# A minibinder for a DUF1844 domain: mutations and interface chemistry

The surface covered by the binder was largely helical, with nonpolar side chains set among small polar and acidic ones and flanked by proline-containing loops. It belonged to a DUF1844 domain-containing protein from a Deltaproteobacteria bacterium.

Target sequence: MPEAEASPASNDTQAQPQETQAFKAFSQGREAAPEITFSTFVVGLSTQALVHLGELPDPHTNQPAADLSAAQQLIDIIAMLEQKTRGNLDRDEQTMLEAILFELRMKYVERARH

The starting design was a 75-residue minibinder containing four strands.

Starting sequence: RLSDYRLYIFELRNDDRSFFIVIEKFDGNVSIFLSLYDAFDGTFTVRRVSEEDVKDILSKFGFDEALEELDEILQ

Folding the sequences together gives this model.
Amino acid sequence: MPEAEASPASNDTQAQPQETQAFKAFSQGREAAPEITFSTFVVGLSTQALVHLGELPDPHTNQPAADLSAAQQLIDIIAMLEQKTRGNLDRDEQTMLEAILFELRMKYVERARH
Amino acid sequence: RLSDYRLYIFELRNDDRSFFIVIEKFDGNVSIFLSLYDAFDGTFTVRRVSEEDVKDILSKFGFDEALEELDEILQ
Repeated sequence: MPEAEASPASNDTQAQPQETQAFKAFSQGREAAPEITFSTFVVGLSTQALVHLGELPDPHTNQPAADLSAAQQLIDIIAMLEQKTRGNLDRDEQTMLEAILFELRMKYVERARH
Repeated sequence: RLSDYRLYIFELRNDDRSFFIVIEKFDGNVSIFLSLYDAFDGTFTVRRVSEEDVKDILSKFGFDEALEELDEILQ
């Protein structure tokens, strides 16, 4: 049974979409709570990639530790998400995804020189 | 590494900037990262921040519900 009404109850028939977002993550950007969106998912992946690039401390050792193979894998995952979501992201999502990929690739190249 | 791993991400947005507070909890260890995306110049930066810094940010913007969740996360 597809969730054919999967979106209606959460999008159009309940509280205004903006107010629902406000109660969950913000009220017009005034209040935040954890939630999974495309942007938060990609930011999470990019944070892990930066840890593997040695740009951020490894949470297990609290020290930088590069693993370029893991970093490249995460960058490839984010690039795959960009391909799979083409034409389906809003403008803010698309431009942020492009900025993230640019930054990670730049950091990867810089790290790989060493 | 699935044992005791938790990831929490808060998004704070104004017109031109998105702030993400990324909290990673693993085996009792907590790391907090602040991500900033600026849409005008297309920059994305991430840095590690202290618990005190992130609480100051949440308090300054009046994010009381997020502060309560942060306290629960950091226990």

Every structure and binding effect described here was computed, not measured. All mutations were in the binder, and each mutant was built from and compared with the running best, initially the starting design.

## 1. E11→Y and F44→L

E11 lay on strand 1 and F44 on strand 4. Their partners were unknown, because the starting design could not be placed reliably on the target. Relative to the running best, E11→Y with F44→L weakened the predicted association. The mutant's placement was also uncertain, so no contact explained the loss.

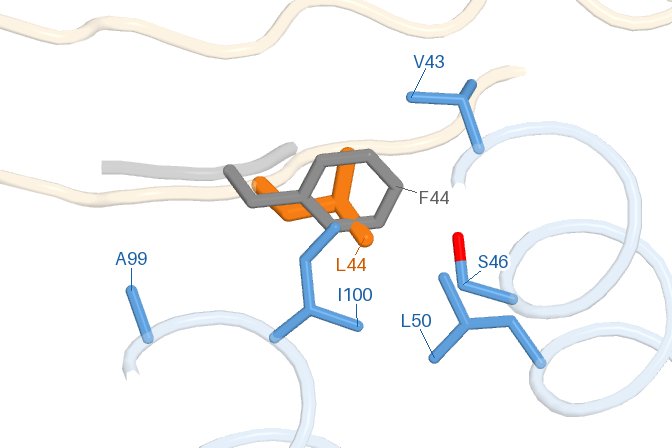
Binder F44→L near target V43, L50, A99 and I100, with the old side chain gray, the new one orange and target residues blue. These views use one predicted model apiece and draw its polar contacts as dashes; the text follows the consensus of the predictions, so the two can differ.

## 2. R1→T and F44→K

R1→T removed a charge from the N-terminal loop, and F44→K replaced an aromatic ring with a charged chain. Evaluated together, they hurt predicted binding. No dependable binding mode emerged. Lysine may have suited a nonpolar position poorly, but its effect was not isolated.

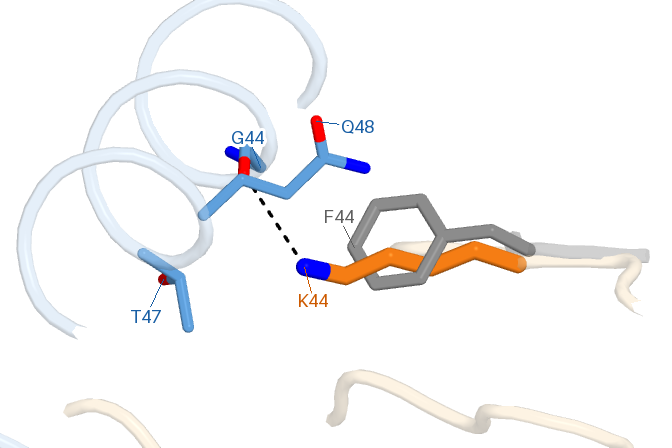
Binder F44→K near target G44, T47 and Q48, with the old binder overlaid on the new pose.

## 3. I9→L, F20→T and F63→Y

These mutations reshaped a side chain on strand 1, removed a ring from strand 2 and added a hydroxyl in a loop. Upon their introduction, the complex was predicted to form less readily. Its geometry remained unresolved, leaving the cause open.

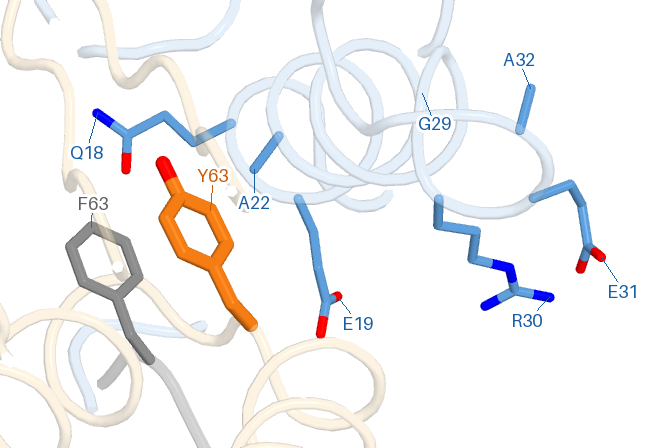
Binder F63→Y near target Q18, E19, R30 and E31.

## 4. Y37→F, F63→Q and E65→D

Y37→F removed a hydroxyl from strand 3, F63→Q made a loop residue polar, and E65→D shortened an acid on helix 2. Model output indicated essentially unaltered binding. There was still no trustworthy interface to interpret.

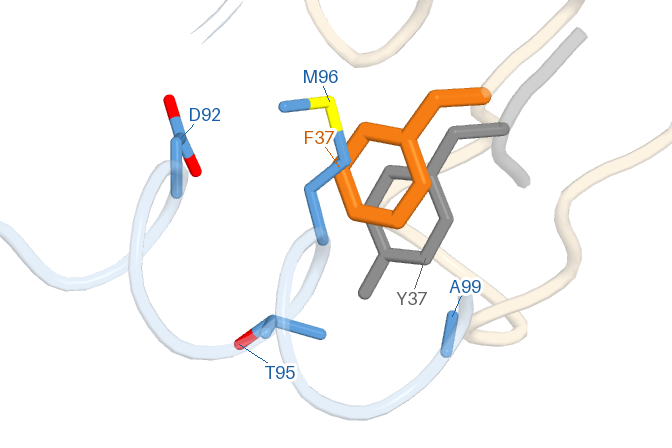
Binder Y37→F near target D92, T95, M96 and A99.

## 5. F26→Y

This mutation added a hydroxyl to a ring on the binder's strand 2. Relative to the running best, it did not appreciably alter the predicted association. The binder's position on the target stayed uncertain.

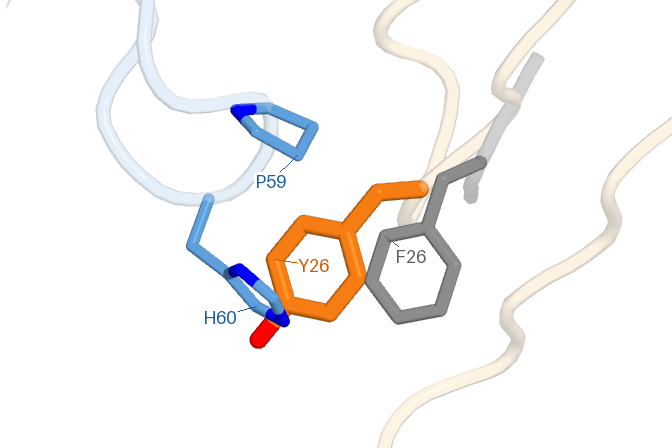
Binder F26→Y near target P59 and H60.

## 6. F10→E

On strand 1, an aromatic residue with no established partner became an acid. Binding was evaluated for F10→E, which neither helped nor hurt noticeably in the model. No reliable placement resulted.

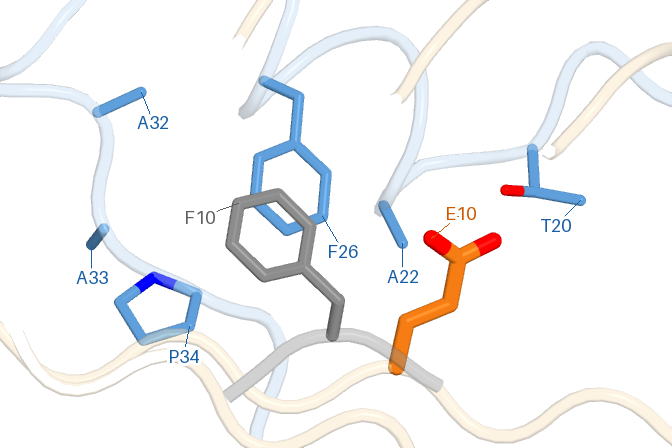
Binder F10→E near target A22, F26, A32 and P34.

## 7. F10→K

The same position received a positive charge. Upon F10→K, the complex was expected to form about as readily as before. Neither charge had settled the binder onto the target, so the similar outcomes said little about this position's role in a formed interface.

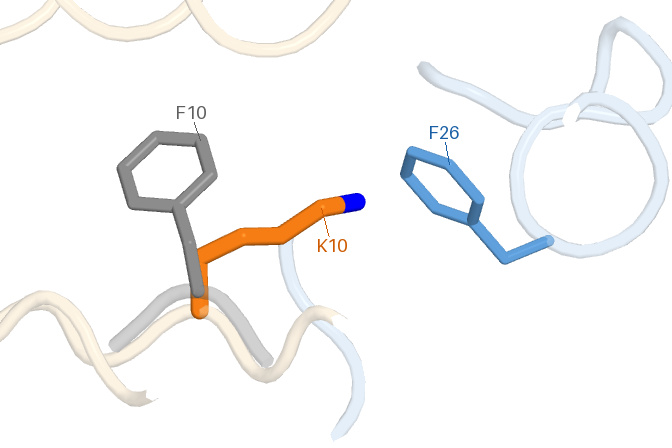
Binder F10→K near target F26, with the old binder superposed on the new pose.

## 8. F10→Y and E65→R

F10→Y kept the ring and added a hydroxyl, while E65→R reversed a charge on helix 2. The model returned roughly unaltered binding. Neither new side chain held a consistent contact with the target, and the starting design remained the running best.

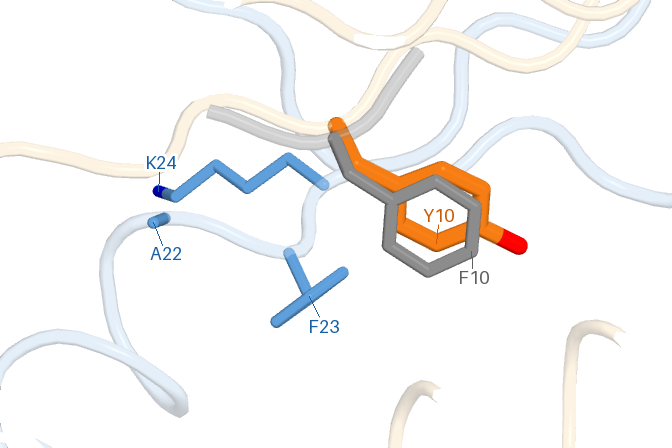
Binder F10→Y near target A22, F23 and K24, with the old binder overlaid on the new pose.

## 9. R1→S, E11→Y and E65→Y

Three charged residues, at the N-terminus, on strand 1 and on helix 2, became neutral. Relative to the running best, the combination weakened the computed association. No credible pose accounted for this. Both mutants containing E11→Y had fared worse, although neither tested it alone.

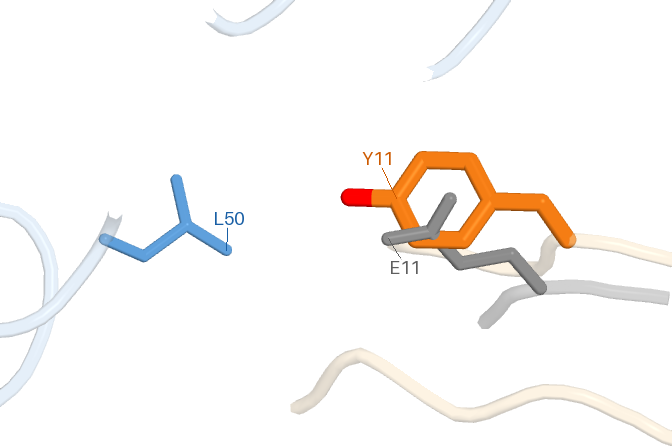
Binder E11→Y near target L50, with the old binder superposed on the new pose.

## 10. A39→R

A39, a small residue in the loop after strand 3, had no assignable contact. Binding was evaluated for A39→R, which helped in the prediction and was carried forward.

The binder now had a defined pose, in which R39 lay against target D92 and formed a salt bridge with it. Arginine offered reach and a positive charge that alanine lacked, and the pairing plausibly helped locate the binder. As a lone mutation, it could be credited with the gain.

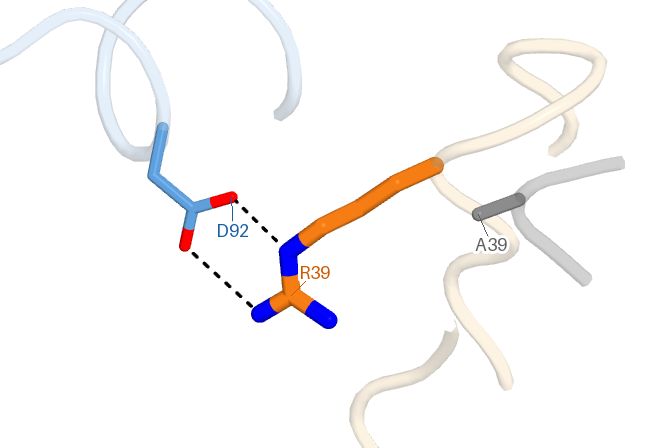
Binder A39→R beside target D92.

## 11. Y37→F and V46→T

Binder Y37 rested on target T95, M96 and A99 and hydrogen-bonded to T95. On strand 4, binder V46 contacted target L50 and L56. Upon Y37→F and V46→T, the complex was predicted to form far more readily, and this mutant became the running best.

The pose shifted. F37 kept the same three packing partners without the hydrogen bond, and T46 kept both leucines. That bond was evidently dispensable, but the contacts did not explain so large a gain. Y37→F had also appeared in the roughly neutral mutant 4, with other mutations and without R39, so neither mutation could be singled out.

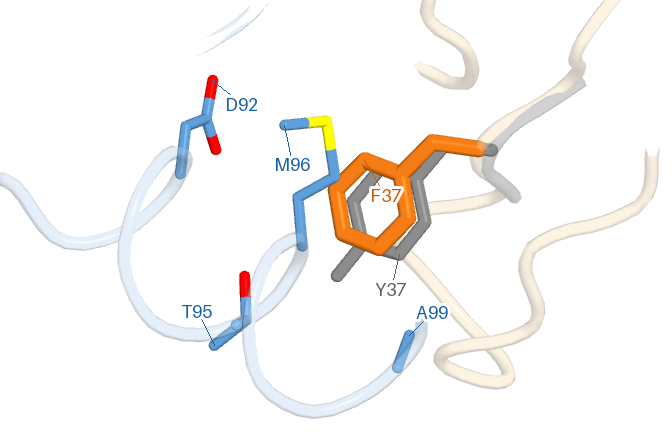
Binder Y37→F beside target D92, T95, M96 and A99.

## 12. L7→Q, I9→V and F37→M

On the binder's strand 1, L7 made no lasting contact and I9 touched target T40. Binder F37 covered target T95, M96 and A99. Model output for L7→Q, I9→V and F37→M showed improved binding, and all three were carried forward.

The binder moved again. Q7 lay against target G44 and hydrogen-bonded to its backbone, V9 touched both T40 and V43, and M37 retained the ring's partners. Binder V22 also gained contact with target T47, and binder F33 with target P57. Glycine leaves its backbone accessible, which probably suited the glutamine amide, while a smaller valine and a flexible methionine may have allowed closer seating. Their separate contributions were unknown.

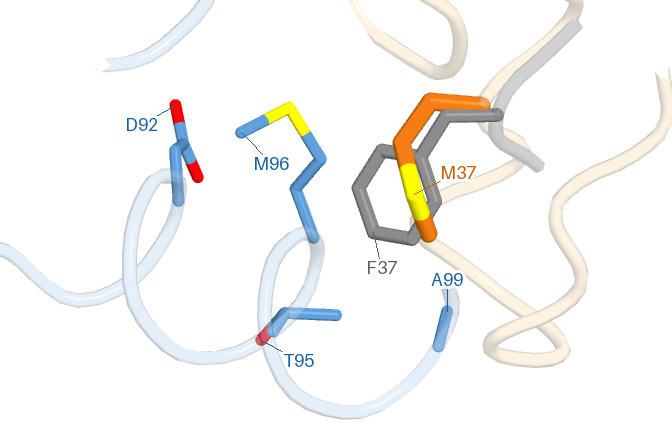
Binder F37→M beside target D92, T95, M96 and A99.

## 13. R47→L

Binder R47, on strand 4, only grazed target L56. Relative to the running best, R47→L greatly weakened the predicted association.

L47 made no persistent target contact. Elsewhere, binder F20 lost target M96 and binder F33 lost target P57. The arginine's faint contact could not explain a loss this large. It may instead have supported the sheet or contributed through its charge.

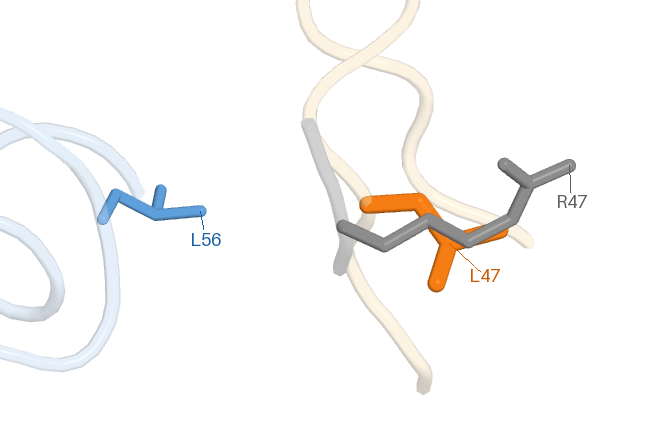
Binder R47→L near target L56.

## 14. R13→Q, F44→M and F63→L

Binder R13 formed a salt bridge with target D92, F44 lay across target V43, A99 and I100, and F63 met target P17. Evaluated together, R13→Q, F44→M and F63→L hurt predicted binding.

In the shifted pose, Q13 merely brushed D92, M44 kept only I100, and L63 had no stable partner. Binder V9, F20 and F33 also lost target V43, M96 and P57, respectively. Removing a charge pair and two broad rings probably loosened the interface, though the blame could not be divided.

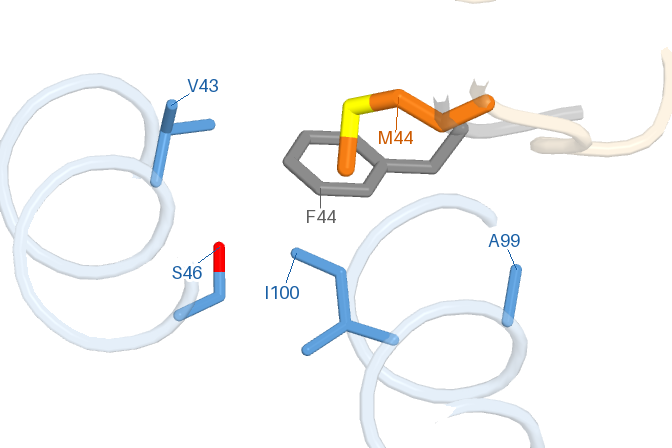
Binder F44→M beside target V43, S46, A99 and I100.

## 15. F26→Y

Binder F26 now sat against P59 and H60 in a target loop. Upon F26→Y, the complex was computed to form about as readily, and the running best was retained.

Y26 kept both partners despite a change in pose. The shared ring probably supplied the packing, with the hydroxyl adding no evident benefit.

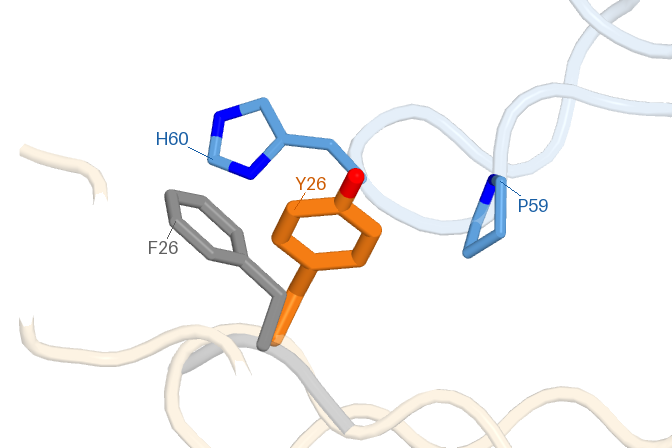
Binder F26→Y beside target P59 and H60, with the old binder overlaid on the new pose.

## 16. E11→A, E24→D and S31→I

All three binder residues made only marginal contacts: E11 with target S39 and T40, E24 on strand 2 with T47, Q48 and P59, and S31 on strand 3 with P59. Model output for E11→A, E24→D and S31→I indicated impaired binding.

A11 skimmed target Q18, E19 and T40, D24 settled against P59, and I31 contacted P57, P59 and N62. However, the pose shifted, and binder V9, F10 and F20 lost target V43, P34 and T40, respectively. Added packing at the loop may have come at the expense of the fit elsewhere.

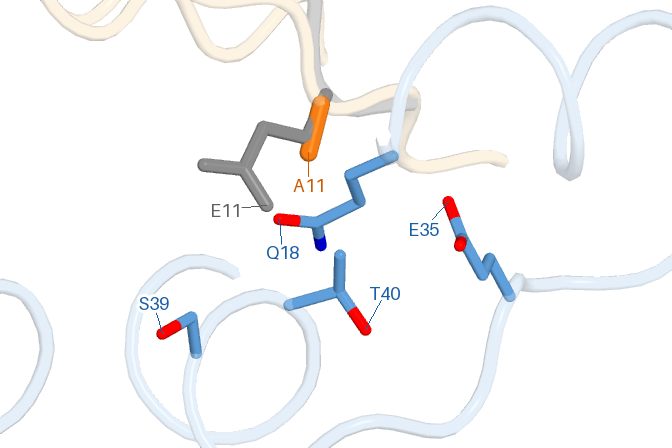
Binder E11→A near target Q18, E35, S39 and T40.

## What the target favored

Mutant 12 was the best design overall, combining L7→Q, I9→V, Y37→M, A39→R and V46→T. Its predicted binding was far better than that of the start, and its interface was modelled with confidence.

Final sequence: RLSDYRQYVFELRNDDRSFFIVIEKFDGNVSIFLSLMDRFDGTFTTRRVSEEDVKDILSKFGFDEALEELDEILQ

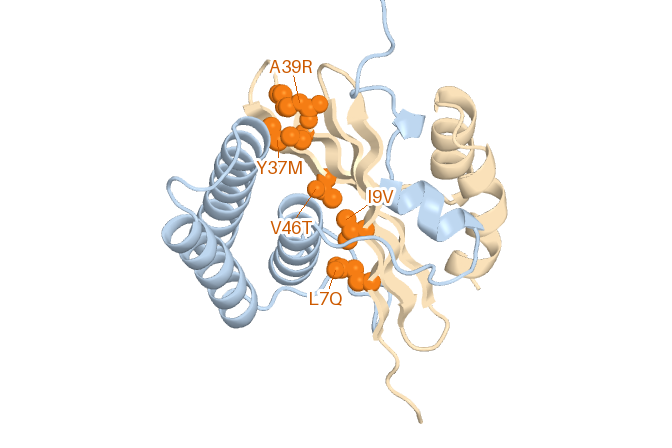
The whole final complex, with the target pale blue, the binder pale orange and the side chains that differ from the start as orange spheres.

The predictions favored a nonpolar center, with binder V9, F20, M37 and F44 covering the helical patch around target T40, V43, M96, A99 and I100. Position 37 accommodated phenylalanine or methionine and needed no hydrogen bond. Polar contacts complemented this packing: binder R13 and R39 at target D92, an amide at position 7 against the target G44 backbone, and binder R48 hydrogen-bonded to target N62.

Rings covered much of the remaining surface. Binder Y8 and F10 met target P34 and, respectively, target F26 and F23. Binder F33 lay on target T47, L56 and P57, with the small T46 nearby on target L50. Binder position 26 accepted phenylalanine or tyrosine against target P59 and H60.

The clearest mutation to avoid was R47→L, despite how little that arginine touched the target. More tentatively, since these were tested only in combination, the predictions argued against neutralizing binder R13, replacing binder F44 or E11, or adding bulk at position 31 at the cost of central packing.